Side-chain changes in a minibinder for a phasin family protein

The target is a phasin family protein from Ectothiorhodospiraceae.

Target sequence: MSEKKKEAVMGGVQNPFKSDQAVGFYNAMLEQTIRTNRVIARGVERVAREQMGWTESAIESTRPLAAVKQPSEALALQTNFAMSMSESFVAAAGRIAEIQRETGSEMKDILVDSIKAFNDSLPKTA

Starting binder sequence: SSDFRRLARSNPSLYRLVSDHIDTSFQFLRSFARNARSGEDRRRARRLLRELEEIARELFRRA

Predicted structure:
């Protein structure tokens, strides 16, 4: 491989690492990554809090079982426990689905903003 | 005083359902407490762990 061919390959490619342009591009990419990571982390935290709320509701549904006095209460207690758990789960699942929709919408907005910013940075006199 | 163990002997489905719920809740709350970034979230998870331990102790208490 000749040295001239190596230089031509390097010289024929726009140098993305040239000083201010390379630094600016890297910083913009990093900023978009940080924004995206923050949105994802917030979404994960919101989902985890819903799961903790469901767990708290489930613990409260268990308290009547610990207070049971009569075996004749068995079927009603089982039914009420299963129903309470199911209702709390469905409600939490609905809130989690909404959190996921909102998180996805925020990520889409970041992408749209990035595309618009890139387009706005292009030279007008091409 | 809990009679749950006596009730559970005649209702294995209820015992399994409640036992599985308690085990799953312990696993989740321990993981949440380890991974939570907020001190408030950690304290809430640890409070719920203590409440769950109390309830489990009452449910499975020997006569």
């Amino acid at each position: 491989m000749s040295e001239k061919k190596k230089e031509a390959v390097m010289g024929g490619v726009q140098n993305p690492f040239k000083s201010d342009q390379a630094v600016g591009f890297y910083n913009a990419m990093l900023e978009q990554t940080i924004r995206t990571n923050r949105v994802i982390a917030r979404g994960v935290e919101r989902v985890a809090r819903e799961q903790m709320g469901w767990t708290e509701s489930a613990i409260e549904s268990t308290r009547p079982l610990a207070a049971v006095k009569q075996p004749s209460e068995a079927l009603a207690l089982q039914t009420n426990f299963a129903m309470s758990m199911s209702e709390s789960f469905v409600a939490a699942a609905g809130r989690i689905a909404e959190i996921q929709r909102e998180t996805g919408s925020e990520m889409k907005d970041i992408l749209v903003d990035s595309i618009k910013a890139f387009n706005d940075s292009l030279p007008k006199t091409a | 005083s809990s009679d749950f163990r006596r009730l559970a002997r005649s209702n294995p489905s209820l015992y399994r359902l409640v036992s599985d719920h308690i085990d799953t809740s312990f696993q989740f709350l321990r993981s949440f407490a380890r991974n939570a970034r907020s001190g408030e979230d950690r304290r809430r998870a640890r409070r719920l762990l203590r409440e769950l331990e109390e309830i489990a102790r009452e449910l499975f208490r020997r006569a």

All structures and binding outcomes here are computed, with each outcome judged from a predicted interface rather than measured.

The first trial makes the changes Leu7→Gln/Leu29→Phe in the starting binder. Leu7, in the first helix, rests against the target's Val68, Pro71 and Ala74, while Leu29, in the second, meets target Thr55. Swap in this pair and the design ends up a much weaker binder in the prediction, with no reliable placement on the target. Glutamine brings a polar amide to a nonpolar patch, a plausible cost, although the bulkier phenylalanine could also be responsible.

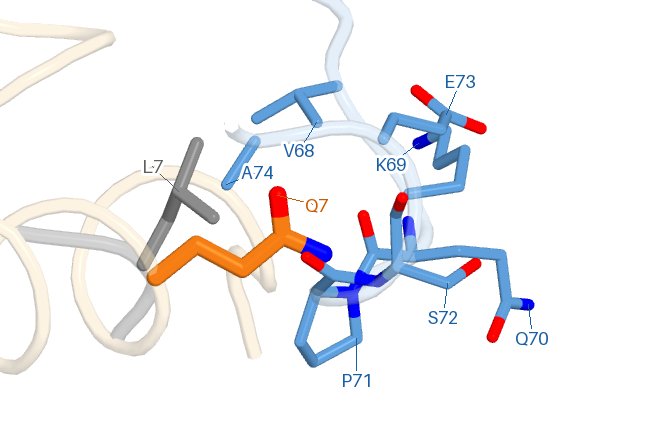
Leu7→Gln, laid onto the earlier pose near target Val68, Pro71 and Ala74, with the old side chain gray, the new one orange and target residues blue. Each close-up shows one of several predicted models, with close polar atoms joined by dashes; the description keeps to bonds found in a majority of the models.

The second trial, again from the starting design, is Asp41→Ser/Ile55→Val, both in the third helix. Asp41 forms a salt bridge with target Arg49 and lies near the like-charged Glu45; Ile55 packs against target Thr62 and Arg63. Under these changes the interface is predicted to become far weaker, and the binder's position is uncertain. Serine cannot form the salt bridge and valine offers less packing surface, so either loss may matter.

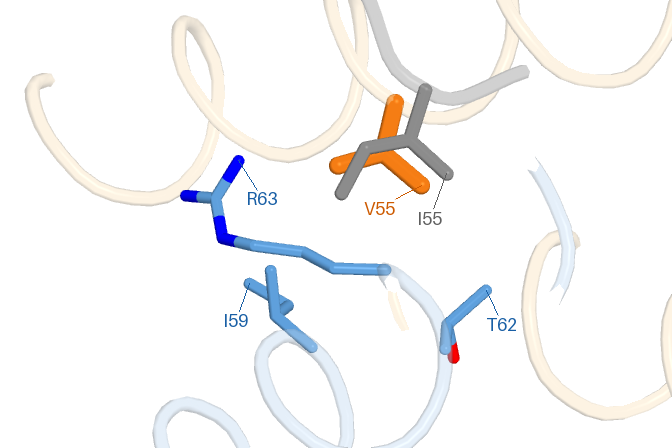
Ile55→Val beside target Ile59, Thr62 and Arg63.

The third trial is Ile55→Tyr/Leu59→Ser. Ile55 lies on target Thr62 and Arg63, and Leu59, one turn along, covers target Leu65 and Ala66. The predicted hold on the target is much looser, and no dependable complex emerges. A large ring may crowd the first site, while a small hydroxyl side chain would leave the second poorly covered.

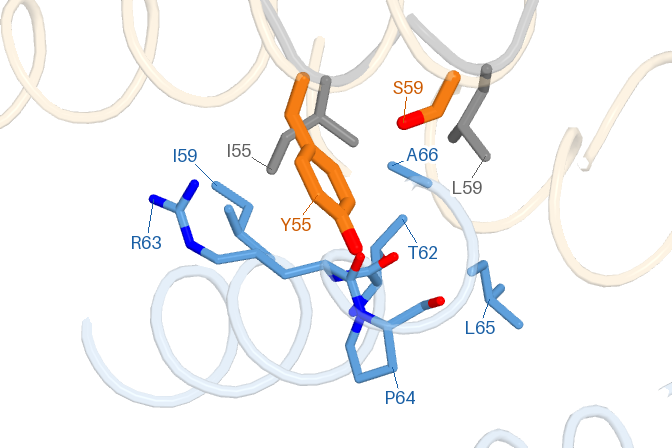
Ile55→Tyr/Leu59→Ser, laid onto the earlier pose near target Thr62, Arg63, Leu65 and Ala66.

The fourth trial brings Ser13→Asp/Leu48→Phe. Ser13, in the second helix, only grazes target Gln78, whereas Leu48, in the third, sits among target Met52, Glu56 and Ile59. With these swapped in, the design is expected to bind far more weakly, and its pose is unresolved. The more engaged Leu48 is the likelier source of trouble, since a flat, rigid ring may not fit where leucine does.

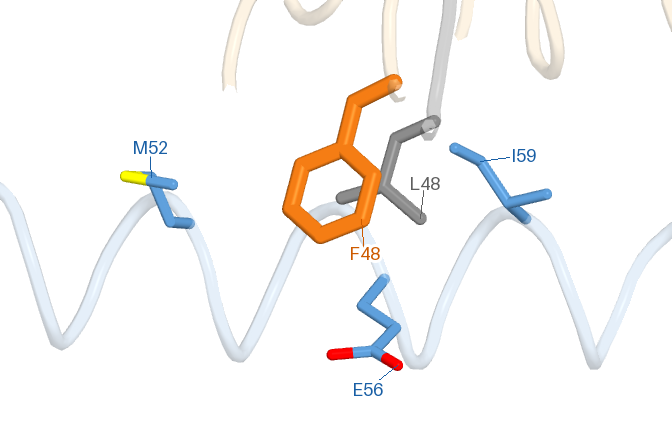
Leu48→Phe among target Met52, Glu56 and Ile59.

The fifth trial, Leu14→Tyr/Phe28→Trp, enlarges two side chains of the second helix. Leu14 leans on target Gln78, and Phe28 on target Gln51 and Met52. The modelled interface becomes much weaker, with no trustworthy arrangement of the two chains. Both replacements add bulk and a polar group, which these sites may lack the room or the partners to accept.

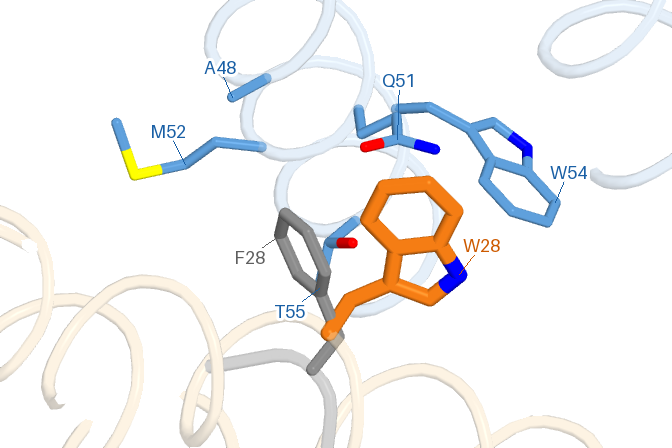
Phe28→Trp, laid onto the earlier pose near target Gln51, Met52 and Thr55.

The sixth trial is His21→Glu/Phe28→Pro. His21, midway along the second helix, touches target Ala58, Phe81 and Met85 and hydrogen-bonds to Thr62; Phe28 covers target Gln51 and Met52. The computed grip is far looser, and the binder finds no convincing position. Proline removes the ring and tends to disrupt a helix, while glutamate sets a negative charge against largely nonpolar residues. Either could account for the result.

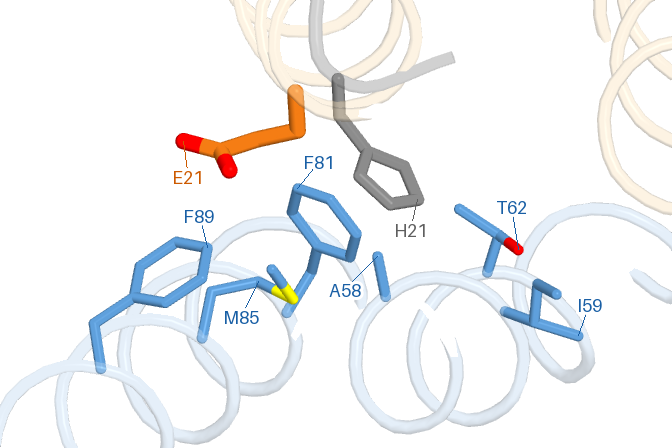
His21→Glu near target Ala58, Thr62, Phe81 and Met85.

The seventh trial introduces Arg6→Tyr/Leu59→Phe. Arg6, in the first helix, hydrogen-bonds to the backbone of target Lys69 and packs against Pro71. Leu59 contacts target Leu65 and Ala66. The design ends up a weaker predicted binder. Tyr6 keeps the Pro71 contact but lacks the hydrogen bond, and Phe59 makes no consistent contact with the target. The binder's Phe4 gains a contact with target Ala66, apparently too little to compensate. Being hydrophobic seems insufficient at position 59 without a suitable shape.

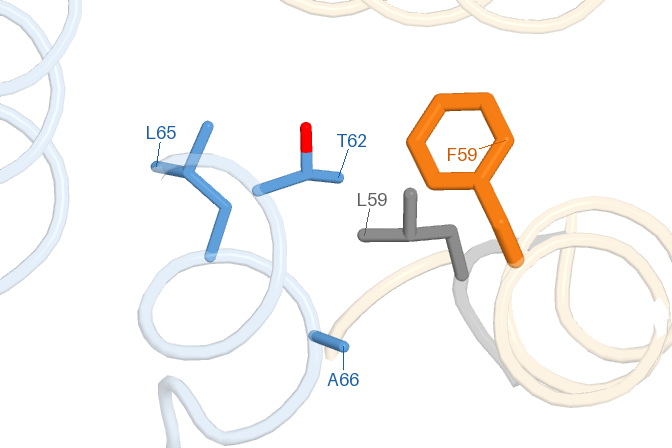
Leu59→Phe near target Thr62, Leu65 and Ala66.

The eighth trial is Ser25→Pro/Arg44→Lys. Ser25, in the second helix, just brushes target Thr55; Arg44, in the third, lies along target Met52 and forms a salt bridge with Glu56. The interface is predicted to weaken. Lys44 preserves both interactions, Pro25 packs against Thr55, and the binder's Ile22 reaches target Thr62. However, the binder's Asp3, His21 and Leu29 lose their packing on target Val68, Ala58 and Thr55, respectively. These scattered shifts suggest that proline disturbs the helix, though a cost from lysine cannot be excluded.

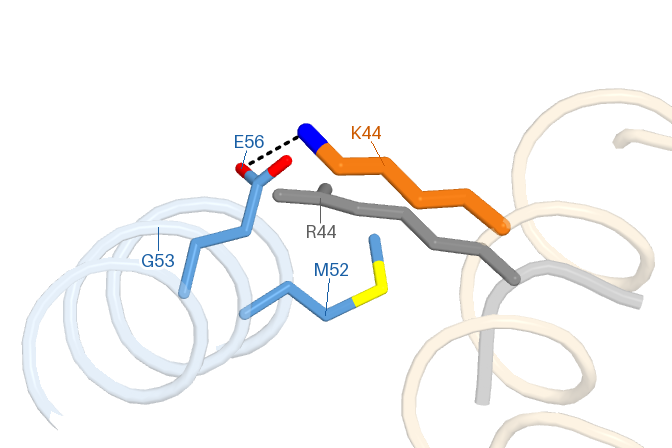
Arg44→Lys beside target Met52 and Glu56.

The ninth trial makes Arg44→Met/Glu58→Arg in the third helix. Arg44 engages target Met52 and Glu56, and Glu58 rests on target Ala66. The expected hold is much looser, with no reliable pose. Methionine could imitate arginine's nonpolar stem but cannot pair with Glu56. Reversing the charge at position 58, in the same stretch of helix that faces target Arg63, may add to the penalty.

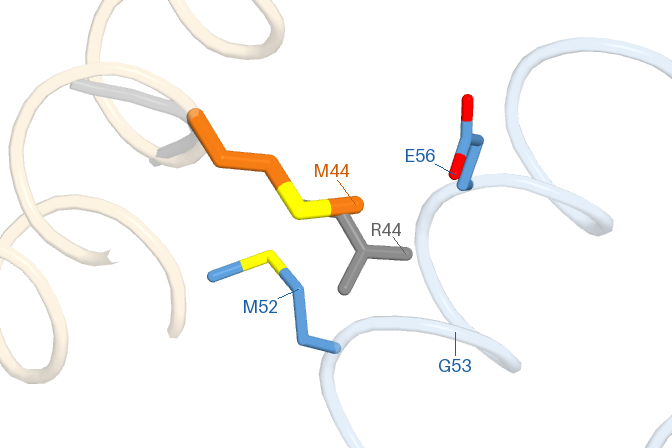
Arg44→Met beside target Met52 and Glu56.

The tenth trial is Leu7→Ile/His21→Arg. Leu7 contacts target Val68, Pro71 and Ala74, and His21 contacts target Ala58, Thr62, Phe81 and Met85. Swap these in and the design is predicted to be a stronger binder; it becomes the best design so far, and both changes carry forward. Ile7 lies along the target loop from Val68 through Lys69 and Gln70 to Pro71. Arg21 packs against Trp54, Ala58 and Phe81, giving up the Thr62 hydrogen bond and the Met85 contact, and the binder's Asp3 no longer packs on Val68. Isoleucine's branching may suit the loop, and arginine's long stem may suit the aromatic surface, but their contributions cannot be separated.

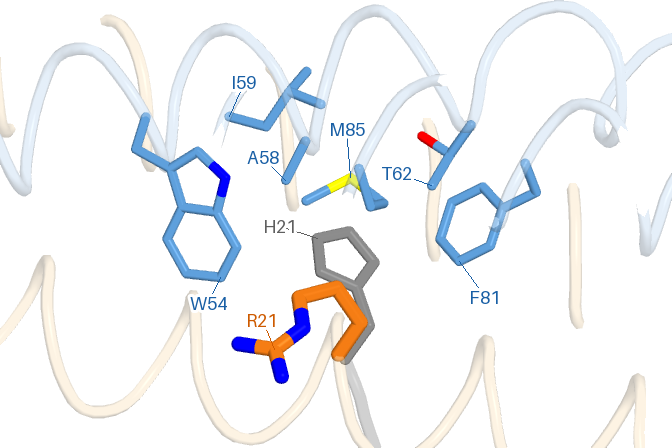
His21→Arg near target Trp54, Ala58, Thr62, Phe81 and Met85.

The eleventh trial adds Arg44→Phe/Ile55→Gln to the best design so far. Arg44 still engages target Met52 and Glu56, while Ile55 here touches target Ile59, Thr62 and Arg63. The computed interface becomes far weaker, and the binder's placement is unclear. Phenylalanine, like methionine, forfeits the salt bridge, and glutamine makes a hydrophobic contact polar. Both are reasonable suspects.

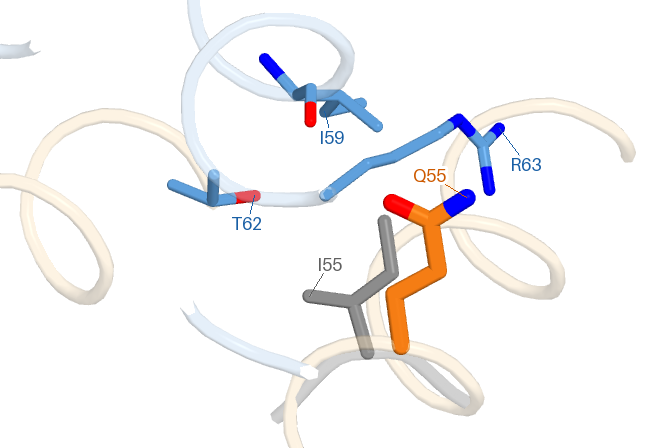
Ile55→Gln, laid onto the earlier pose near target Ile59, Thr62 and Arg63.

The twelfth trial, Phe28→Leu/Leu48→Phe, exchanges two residue types around target Met52. Phe28 also touches target Gln51, and Leu48 also touches Glu56 and Ile59. The predicted hold is much looser, and no credible complex forms. The binder's composition is unchanged, so the placement of each shape appears to matter. Phe48 has now accompanied a large decline with two different partners, which points toward it without clearing Leu28.

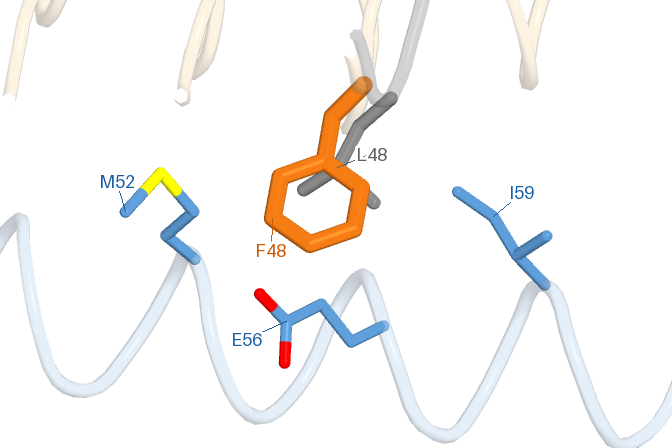
Leu48→Phe shown with target Met52, Glu56 and Ile59.

The thirteenth trial is Ile7→Lys/Glu58→Asp. Ile7 follows the target loop from Val68 to Pro71, while Glu58 now scarcely reaches target Ala66. The design ends up a far weaker binder in the model, without a well-defined pose. Lysine puts a positive charge on a mostly nonpolar patch beside target Lys69. Together with the glutamine trial, this suggests that position 7 prefers a hydrophobic residue, although aspartate, a poorer helix former than glutamate, may contribute.

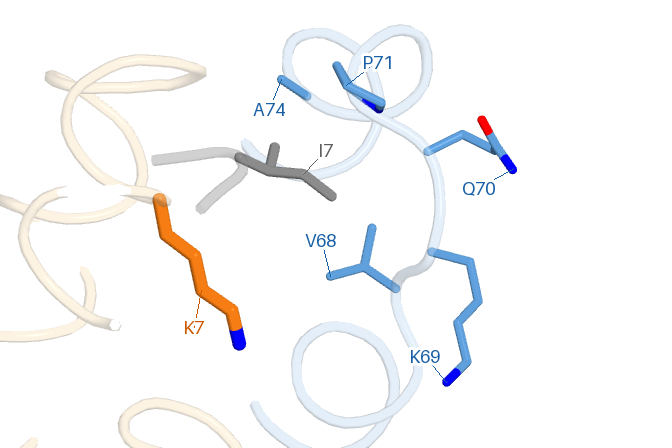
Ile7→Lys, laid onto the earlier pose near target Val68, Lys69, Gln70 and Pro71.

The fourteenth trial brings Val18→Ala/Asp41→Ser. Val18, in the second helix, packs against target Leu65 and Phe81; Asp41 rests against target Arg49 and forms a salt bridge with it. Under this pair the interface is expected to become much weaker, leaving the binding geometry uncertain. Alanine would open a gap beside two hydrophobic residues, and serine again removes the charge pair.

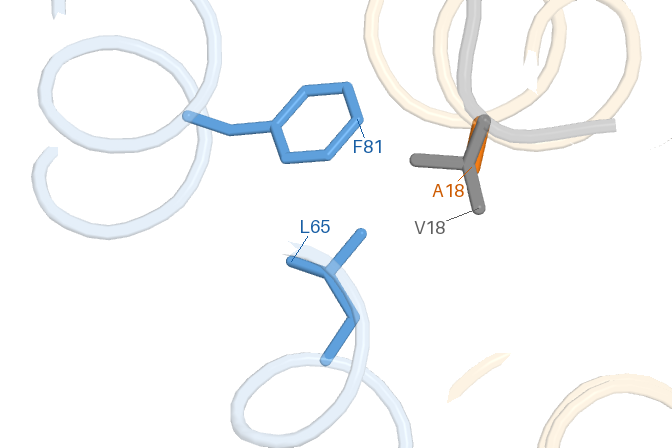
Val18→Ala beside target Leu65 and Phe81.

The fifteenth trial is Arg21→Gln/Phe32→Leu. Arg21 lies against target Trp54, Ala58 and Phe81, and Phe32, late in the second helix, against target Ala48 and Met52. The predicted hold is tighter, so this becomes the best design so far, keeping both changes along with Ile7. Gln21 retains Ala58 and Phe81 but loses Trp54, Leu32 keeps both of phenylalanine's partners, and the binder's Asp41 gains a contact with Met52. These contacts do not clearly explain the gain. A neutral residue at 21 may be easier to bury, or the smaller leucine may allow a closer fit around Met52.

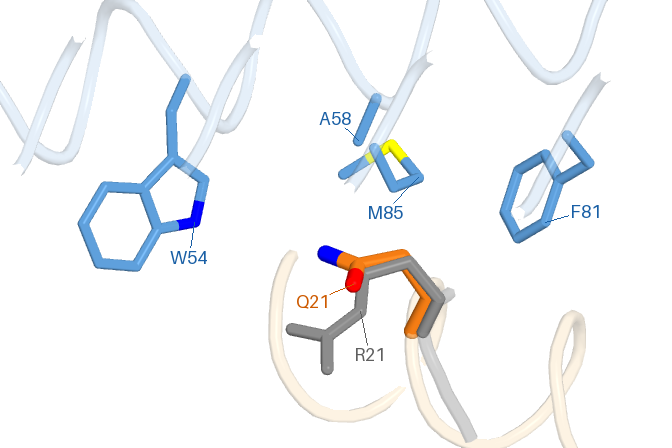
Arg21→Gln near target Trp54, Ala58, Phe81 and Met85.

The sixteenth trial applies Asn11→His/Ser25→Ile to that design. Asn11, in the loop after the first helix, hydrogen-bonds to target Gln78, and Ser25 makes only glancing contact with target Thr55. The design ends up a much weaker predicted binder, with no dependable pose. Histidine may not reproduce the hydrogen bond, and isoleucine may be too bulky for the space at position 25.

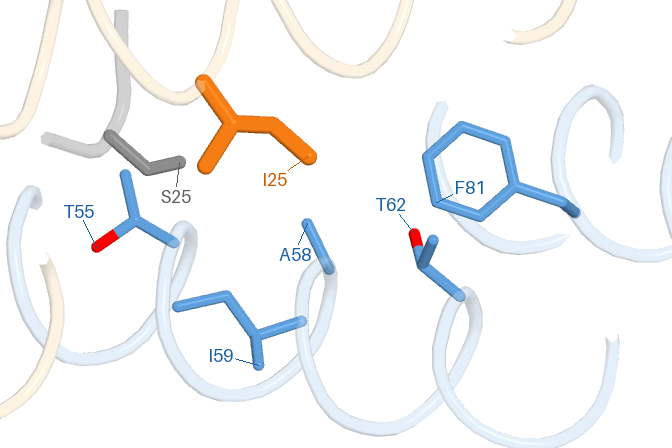
Ser25→Ile near target Thr55, Ala58, Ile59 and Thr62.

The best design overall comes from the fifteenth trial and differs from the start by Leu7→Ile/His21→Gln/Phe32→Leu. Its interface is modelled with confidence, and it is predicted to bind far better than the starting design.

Final binder sequence: SSDFRRIARSNPSLYRLVSDQIDTSFQFLRSLARNARSGEDRRRARRLLRELEEIARELFRRA

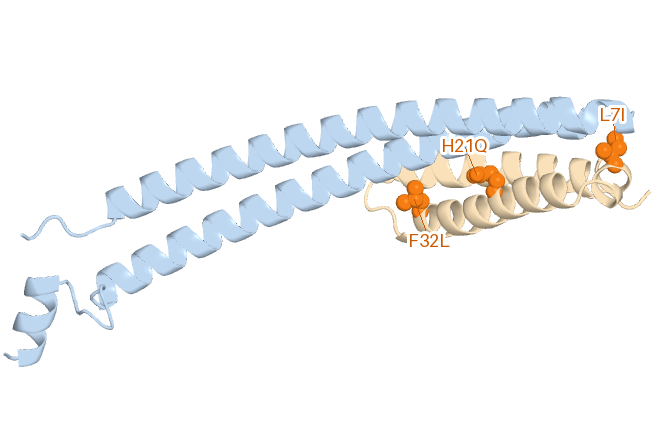
The final complex, with the target pale blue, the binder pale orange and the side chains that differ from the start as orange spheres.

The predictions favor a binder that covers the target's helical surface and adjoining loop with closely fitted hydrophobic side chains. Because every trial pairs two changes, preferences at single positions remain inferences. Binder position 7 favors an aliphatic residue, here isoleucine, against target Val68 to Pro71. Val18 covers target Leu65 and Phe81, and position 21 accepts neutral glutamine against Ala58 and Phe81. The binder's Phe28, Leu32 and Leu48 surround target Met52, while its Ile55 and Leu59 cover the stretch from Thr62 to Ala66.

The favored designs also keep polar partners along this surface: an acid at binder position 41 for target Arg49, arginine at 44 for Glu56, and hydrogen bonds from Arg6 to the Lys69 backbone and from Asn11 to Gln78. The predictions argue against proline within the second helix, polar or charged residues at 7, larger side chains at 25, aromatic rings at 48, 55 or 59, trimming Val18 or Ile55, and removing the charges at 41 and 44. The predicted gains come from designs that refine side-chain fit while leaving those charge pairs and hydrogen bonds intact.